Mutating a nanobody against a flavin reductase

The target is flavin reductase from Micromonospora krabiensis, possibly just one domain of it: MVGPVPHTAQRPIWLCRECQEPWPCEPARLELQMQFRNGKASLAAYMAGYLTDAIGDMIKLLPDPNPAPDSQALFDRFIAWTNPSLHPDGGDR

The starting binder is a nanobody of 118 residues: QVQLVESGGGLVQPGGSLRLSCAASGFTLGLYLVNWYRQVPGQGLEWVTSINPLDDPSYADSVKGRFTVSRDNPKSTVSLQMNSLKPEDTGVYYCMARHIFFPGEDHWGQGTQVTVSS

The predicted pose of the binder on its target:
């Protein structure tokens, strides 16, 4: 029997503990969007804390600073998805 | 210059074993998630297993208990031990490496054929 398993980050490598996709994976994003749906706290601000932690871990782990996608890629991964999309019914596709 | 190469495929009878290898050249695998996929005839690409930089493996349900993935960092290789092989395991097996922080450039091997047949 397979029960629900949380999609949480595996520090310091920042892969999803359950699916091994870059965290936040799609299920984690959906869960966080649900947790923040009442508007009492900013999901973007909450995720900025994780981005800060991820940057710190990345600096410690990268023995070779070989270039990769710039800070835009990290922003897209941690922050950009927190803006709800608009559609006719006010939900997200 | 940057390259992954799979090896160890072949023809085997049901119930047999094979050991696949995935070797990196031009880079090291230490901060990469390494995946094995397979292309089964008449079907799409199927994820088989992964091993992350902390040496934690993950397996598709169809291979759990039969396949074991491992990493050898000094040799820049990942191995896939496949036991109790079934005809439905037949396919072309690919390794793929994805950097854990900069995943925009996946590295794929060319594939190695595994055939399980009587």
């Amino acid at each position: 029997m397979v029960g629900p398993v949380p999609h949480t980050a595996q520090r310091p490598i920042w892969l999803c503990r359950e699916c091994q996709e870059p965290w936040p994976c799609e299920p984690a994003r959906l869960e966080l969007q649900m947790q923040f749906r009442n508007g009492k706290a900013s999901l973007a601000a909450y995720m900025a804390g994780y981005l800060t932690d991820a940057i710190g871990d990345m600096i410690k782990l990268l023995p070779d600073p070989n270039p990769a996608p710039d800070s835009q890629a990290l922003f897209d991964r941690f922050i950009a998805w927190t803006n709800p999309s608009l559609h006719p019914d006010g939900g997200d596709r | 210059q940057v390259q992954l190469v799979e090896s160890g495929g072949g023809l085997v009878q049901p119930g047999g074993s094979l050991r696949l290898s995935c070797a990196a050249s031009g880079f090291t695998l230490g901060l990469y998630l390494v995946n094995w996929y397979r292309q089964v005839p008449g079907q799409g690409l199927e994820w088989v297993t992964s091993i992350n930089p902390l040496d934690d493996p993950s397996y598709a349900d169809s291979v759990k208990g039969r396949f074991t993935v491992s990493r050898d960092n000094p040799k820049s290789t990942v191995s896939l031990q496949m036991n109790s092989l079934k005809p439905e395991d037949t396919g072309v097996y690919y390794c793929m490496a994805r950097h854990i922080f900069f995943p925009g450039e996946d590295h794929w091997g060319q594939g190695t054929q595994v055939t399980v047949s009587s």

The site combines target loop residues, including Q10, I13, L15, Q20, E21, P22 and L62, with helical residues such as M58, L61 and R77. The nanobody meets it through its three binding loops, CDR1, CDR2 and CDR3. Numbering runs sequentially along each chain and follows no antibody scheme. All structures and binding effects here are computed, not measured. Each round mutates the running best, initially the starting binder, and is compared with it.

Round 1. What does L33→P in CDR1 do?

Prediction: It greatly destabilizes the complex. L33 rests against the target's L15 and Q20, whereas the proline variant cannot be placed with confidence. Proline lacks leucine's reach and a backbone NH, so it may both lose those contacts and distort the nanobody.

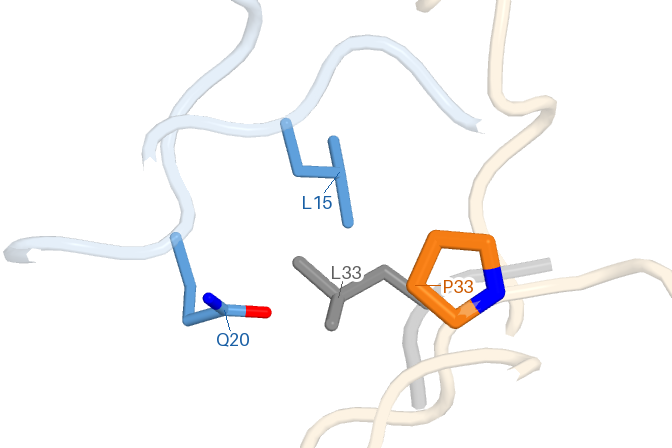
L33→P near target L15 and Q20, with the old side chain gray, the new one orange and target residues blue. The close-ups each come from a single predicted structure, whose polar contacts are dashed; some don't hold up in repeat predictions, and the text doesn't count them.

Round 2. How does F102→M in CDR3 fare?

Prediction: Binding weakens. The phenylalanine lies against the target's M58 and P69, but methionine only grazes target D70. A thin, flexible chain seems to cover this surface less well than a broad ring.

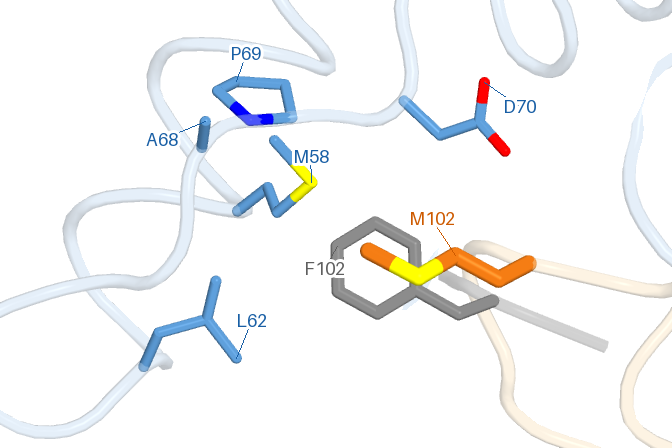
F102→M near target M58, P69 and D70.

Round 3. What follows from L33→F in CDR1?

Prediction: The complex is much less stable, and no reliable binding geometry emerges. Phenylalanine is hydrophobic like leucine, but its rigid ring may be too bulky for the space beside target L15 and Q20.

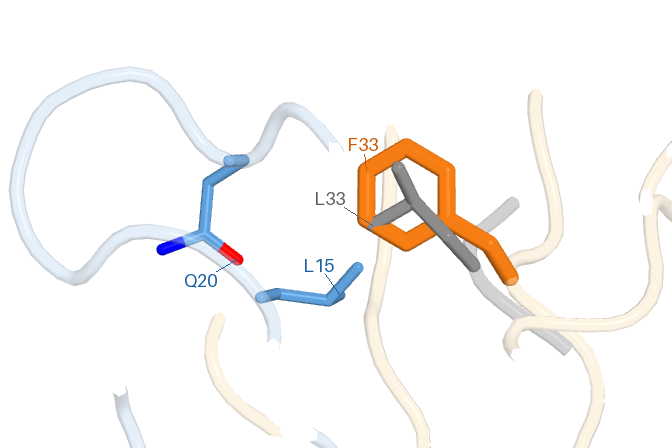
L33→F beside target L15 and Q20.

Round 4. What is the effect of R98→H in CDR3?

Prediction: It weakens binding. Arginine forms a salt bridge with target E21, while the shorter, mostly neutral histidine just brushes target P22. The binder's L33 also loses target Q20, and its P103 loses P22, suggesting that the disturbance spreads.

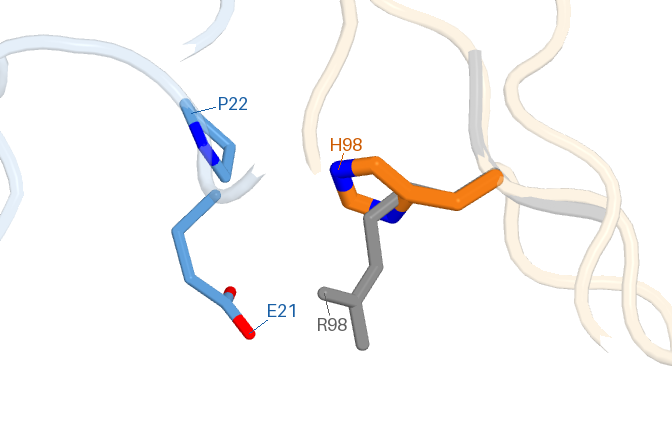
R98→H near target E21 and P22.

Round 5. How does R98→M, at the same position, compare?

Prediction: It stabilizes the complex. Methionine also gives up the salt bridge to target E21, but it settles against target P22. A long nonpolar chain on the proline ring apparently more than repays the lost charge pair, which histidine's faint contact does not. M98 joins the running best.

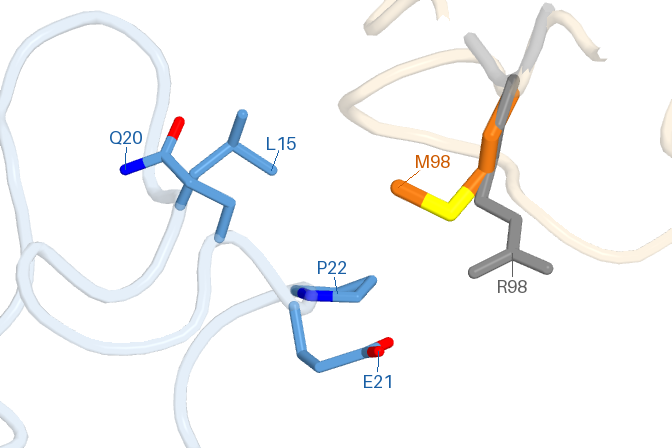
R98→M near target L15, Q20, E21 and P22.

Round 6. What happens with P53→S in CDR2?

Prediction: Binding weakens sharply. The proline ring sits against target I13, which serine hardly reaches. The small polar residue offers less hydrophobic surface and may also loosen a loop that proline holds in shape.

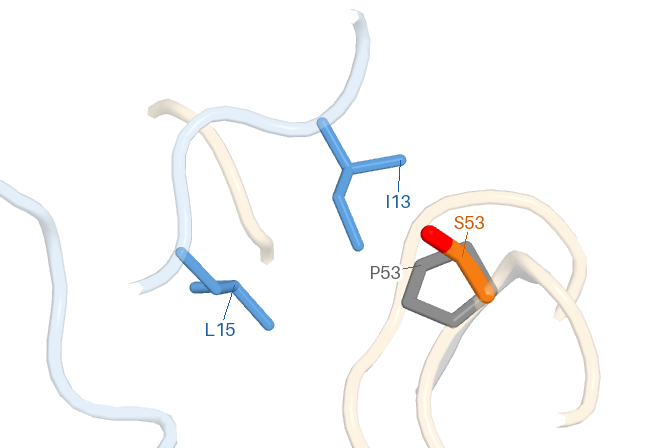
P53→S near target I13 and L15.

Round 7. What does Y32→F in CDR1 do?

Prediction: Binding is essentially unchanged. Neither ring keeps a lasting contact with the target, so the tyrosine hydroxyl appears to have little to do at the interface. The running best retains Y32.

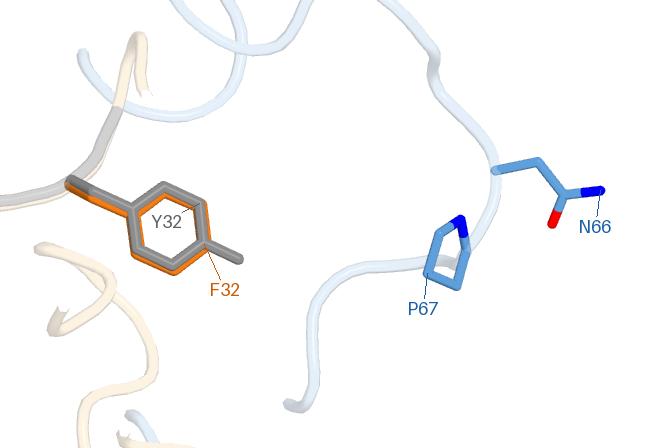
Y32→F with target N66 and P67.

Round 8. How does the complex respond to F101→L in CDR3?

Prediction: It is strongly destabilized. F101 nestles against target W14, M58 and L61, and its backbone hydrogen-bonds to target R77. With leucine, the binder's placement becomes uncertain. This hydrophobic patch probably needs the size and flat face of an aromatic ring.

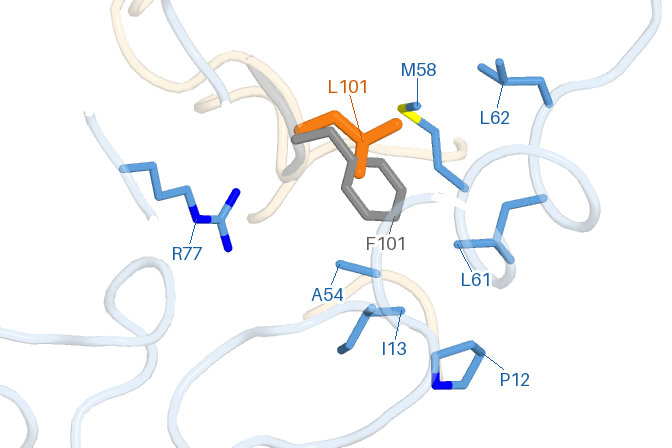
F101→L among target residues including M58, L61 and R77.

Round 9. What comes of M98→V in CDR3?

Prediction: Binding is weaker. Methionine reaches target P22, but the short, branched valine makes no consistent contact. Nonpolar character alone seems insufficient here without the length to cross the gap.

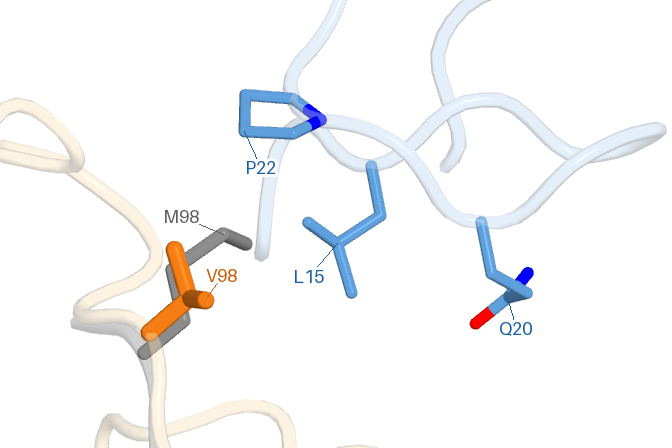
M98→V near target L15, Q20 and P22.

Round 10. What is the effect of I100→L in CDR3?

Prediction: It destabilizes the complex severely. I100 fits against target I13 and L15 and makes a backbone hydrogen bond to target R77, whereas the leucine variant has no dependable docked arrangement. The two residues are isomers, so shape is the likely cause: isoleucine branches at the beta carbon, next to the backbone, and leucine one carbon farther out.

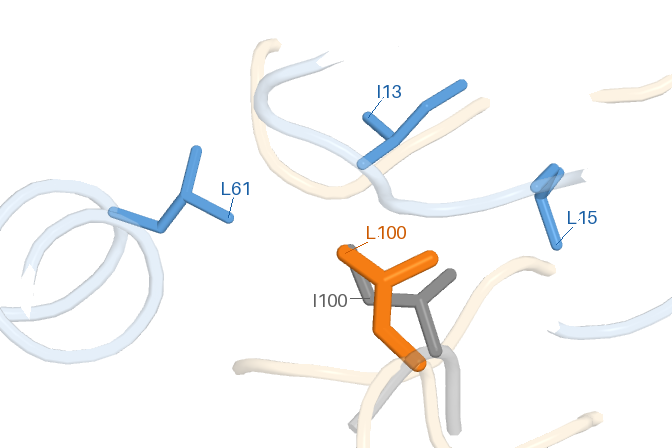
I100→L near target I13, L15 and L61.

Round 11. How does G26→T in CDR1 fare?

Prediction: Stability stays about the same. Neither residue engages the target steadily, and the added side chain seems to be tolerated. G26 stays.

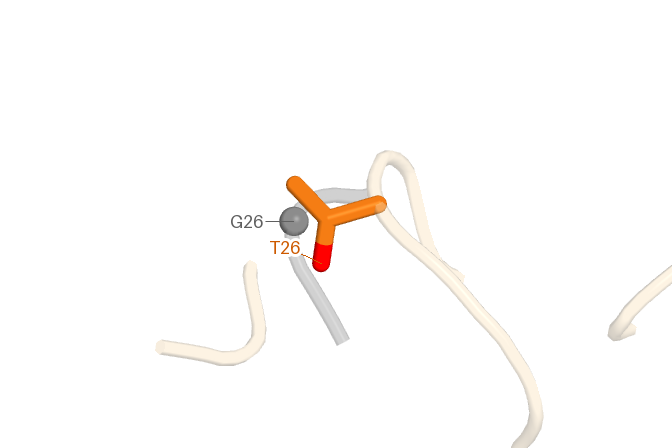
G26→T, with no target residue close enough to draw.

Round 12. What happens with H99→F in CDR3?

Prediction: It weakens binding. Both rings only skim target L62, so the extra hydrophobicity gains no real contact. Meanwhile the binder's P103 loses its hold on target P22, which may reflect a shift in CDR3.

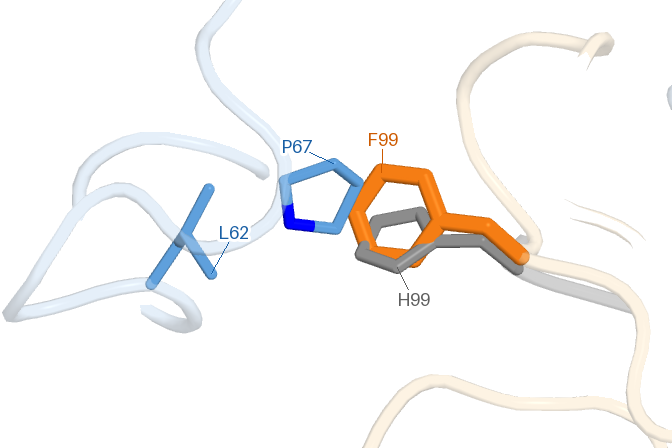
H99→F near target L62 and P67.

Round 13. What does I100→Q in CDR3 do?

Prediction: Binding is far weaker, and the variant's position on the target is unresolved. Glutamine would bring a polar amide to the hydrophobic target residues I13 and L15. Like leucine, it also lacks isoleucine's beta branch.

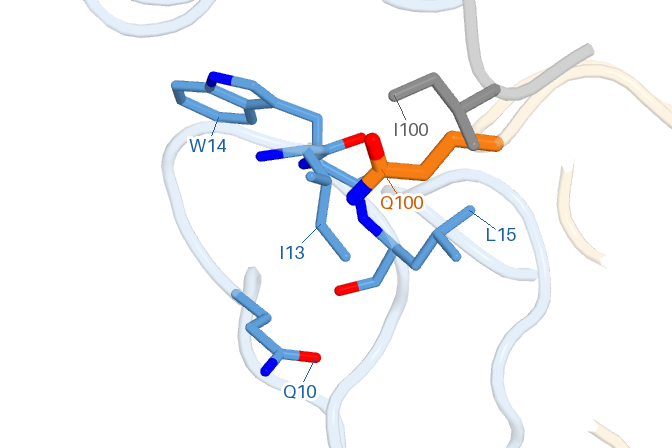
I100→Q laid onto the earlier design's pose, near target Q10, I13, W14 and L15.

Round 14. What follows from D106→K in CDR3?

Prediction: Binding strengthens. Neither residue has a persistent target contact, and the binder's L33 even loses its contact with target Q20, so the contacts do not explain the gain. The charge reversal might act at a distance or through loop shape. K106 is carried forward alongside M98.

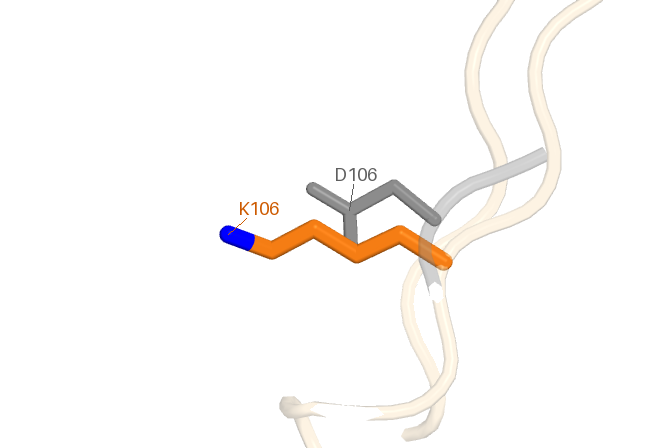
D106→K, with no target residue within drawing range.

Round 15. How does L33→K in CDR1 fare?

Prediction: It stabilizes the complex. Leucine by now touches only target L15. Lysine keeps that contact and adds a hydrogen bond to the backbone of target Q20 and a salt bridge with target E21, the former partner of the binder's R98. Its slender, flexible chain probably fits where proline and phenylalanine do not, delivering a positive charge to the polar groups beyond. K33 enters the running best.

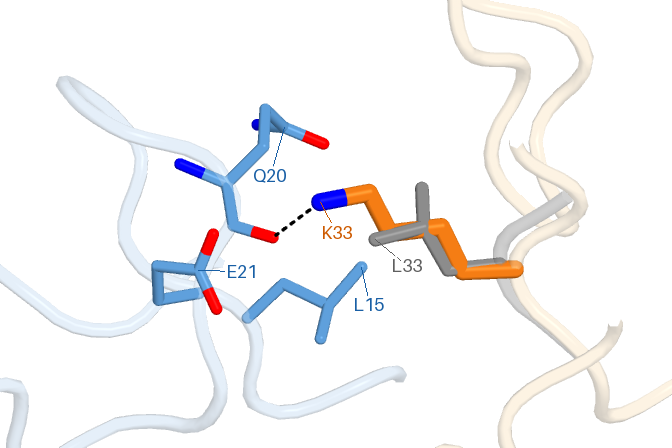
L33→K near target L15, Q20 and E21.

Round 16. What is the effect of F102→P in CDR3?

Prediction: The complex loses a great deal of stability. In the running best, F102 spans target M58, D70, A73 and L74, and proline keeps only A73 and L74. The binder's F101 also loses target W14 and its hydrogen bond to R77, and P103 loses target P22. Proline probably reshapes the loop as well as removing the aromatic surface, which could explain why it costs more than methionine.

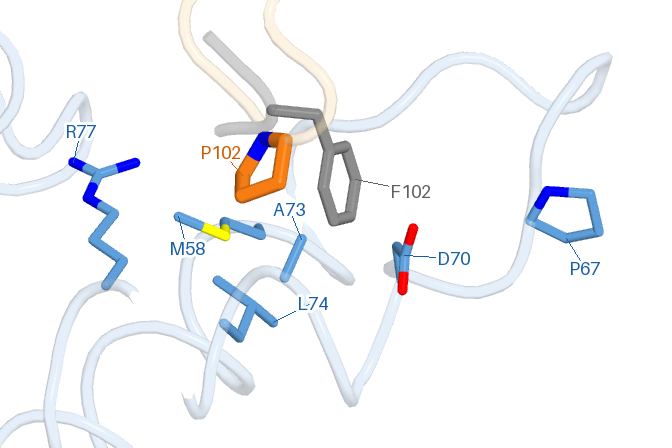
F102→P near target M58, D70, A73, L74 and R77.

Round 17. What does L54→M in CDR2 do?

Prediction: It leaves binding about level. Both side chains lie against target Q10 and I13, so either nonpolar shape seems to serve. The binder's N52 gains a hydrogen bond to Q10 without a clear overall benefit, and L54 is kept.

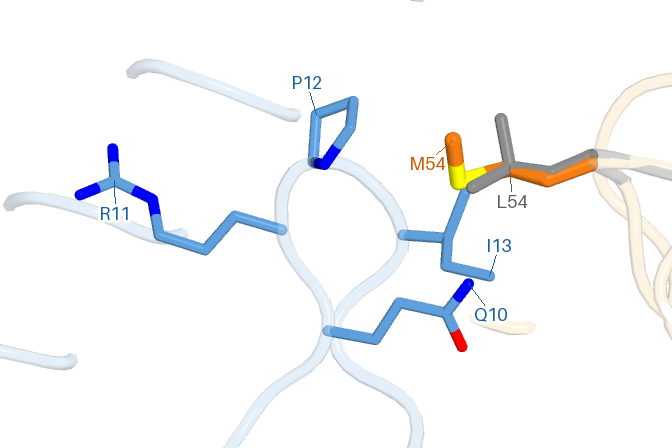
L54→M near target Q10 and I13.

Round 18. What comes of I100→V in CDR3?

Prediction: Stability hardly changes. Valine preserves the contacts with target I13 and L15 and the backbone hydrogen bond to R77. It shares isoleucine's beta branch, which leucine and glutamine lack, supporting the inference that branching matters more than size here. I100 remains.

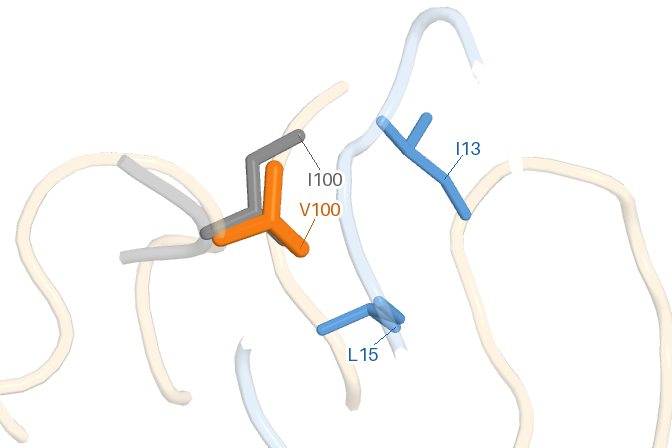
I100→V near target I13 and L15.

The best design overall carries R98→M, D106→K and L33→K. It is predicted to bind far more strongly than the starting nanobody, with a confidently modelled interface.

Its sequence is: QVQLVESGGGLVQPGGSLRLSCAASGFTLGLYKVNWYRQVPGQGLEWVTSINPLDDPSYADSVKGRFTVSRDNPKSTVSLQMNSLKPEDTGVYYCMAMHIFFPGEKHWGQGTQVTVSS

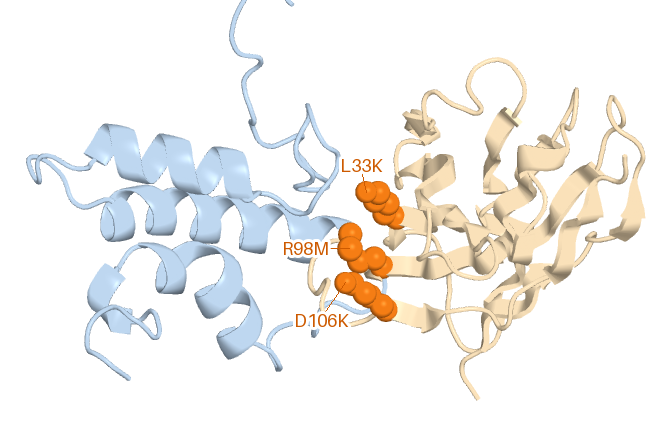
The whole final complex, with the target pale blue, the binder pale orange and the side chains that differ from the start as orange spheres.

Against this target, the predictions favor a closely fitted hydrophobic core supplied by the binder's CDR3. Position 100 suits a beta-branched nonpolar residue, isoleucine or valine, against target I13 and L15. Phenylalanine is preferred at 101, against target W14, M58 and L61, and at 102, against target M58, D70, A73 and L74. The backbone at 100 and 101 hydrogen-bonds to target R77. Methionine at 98 joins P103 in covering target P22.

Around that core, the predictions favor lysine at binder position 33, touching target L15 and pairing with E21, and proline at 53 against target I13, with leucine or methionine at 54. Lysine at 106 helps for reasons the contacts leave open, while the mutations tried at 26 and 32 make little difference. The binder's L31 against target L61 and L62, and the hydrogen bonds from N52 to target Q20 and D56 to target Q10, complete the modelled interface but are untested.

The binder changes to avoid are proline or phenylalanine at 33, serine at 53, histidine or valine at 98, phenylalanine at 99, leucine or glutamine at 100, and the non-aromatic replacements tried at 101 and 102. Even a swap between similar hydrophobic residues can be predicted to weaken binding when it changes their reach or branching.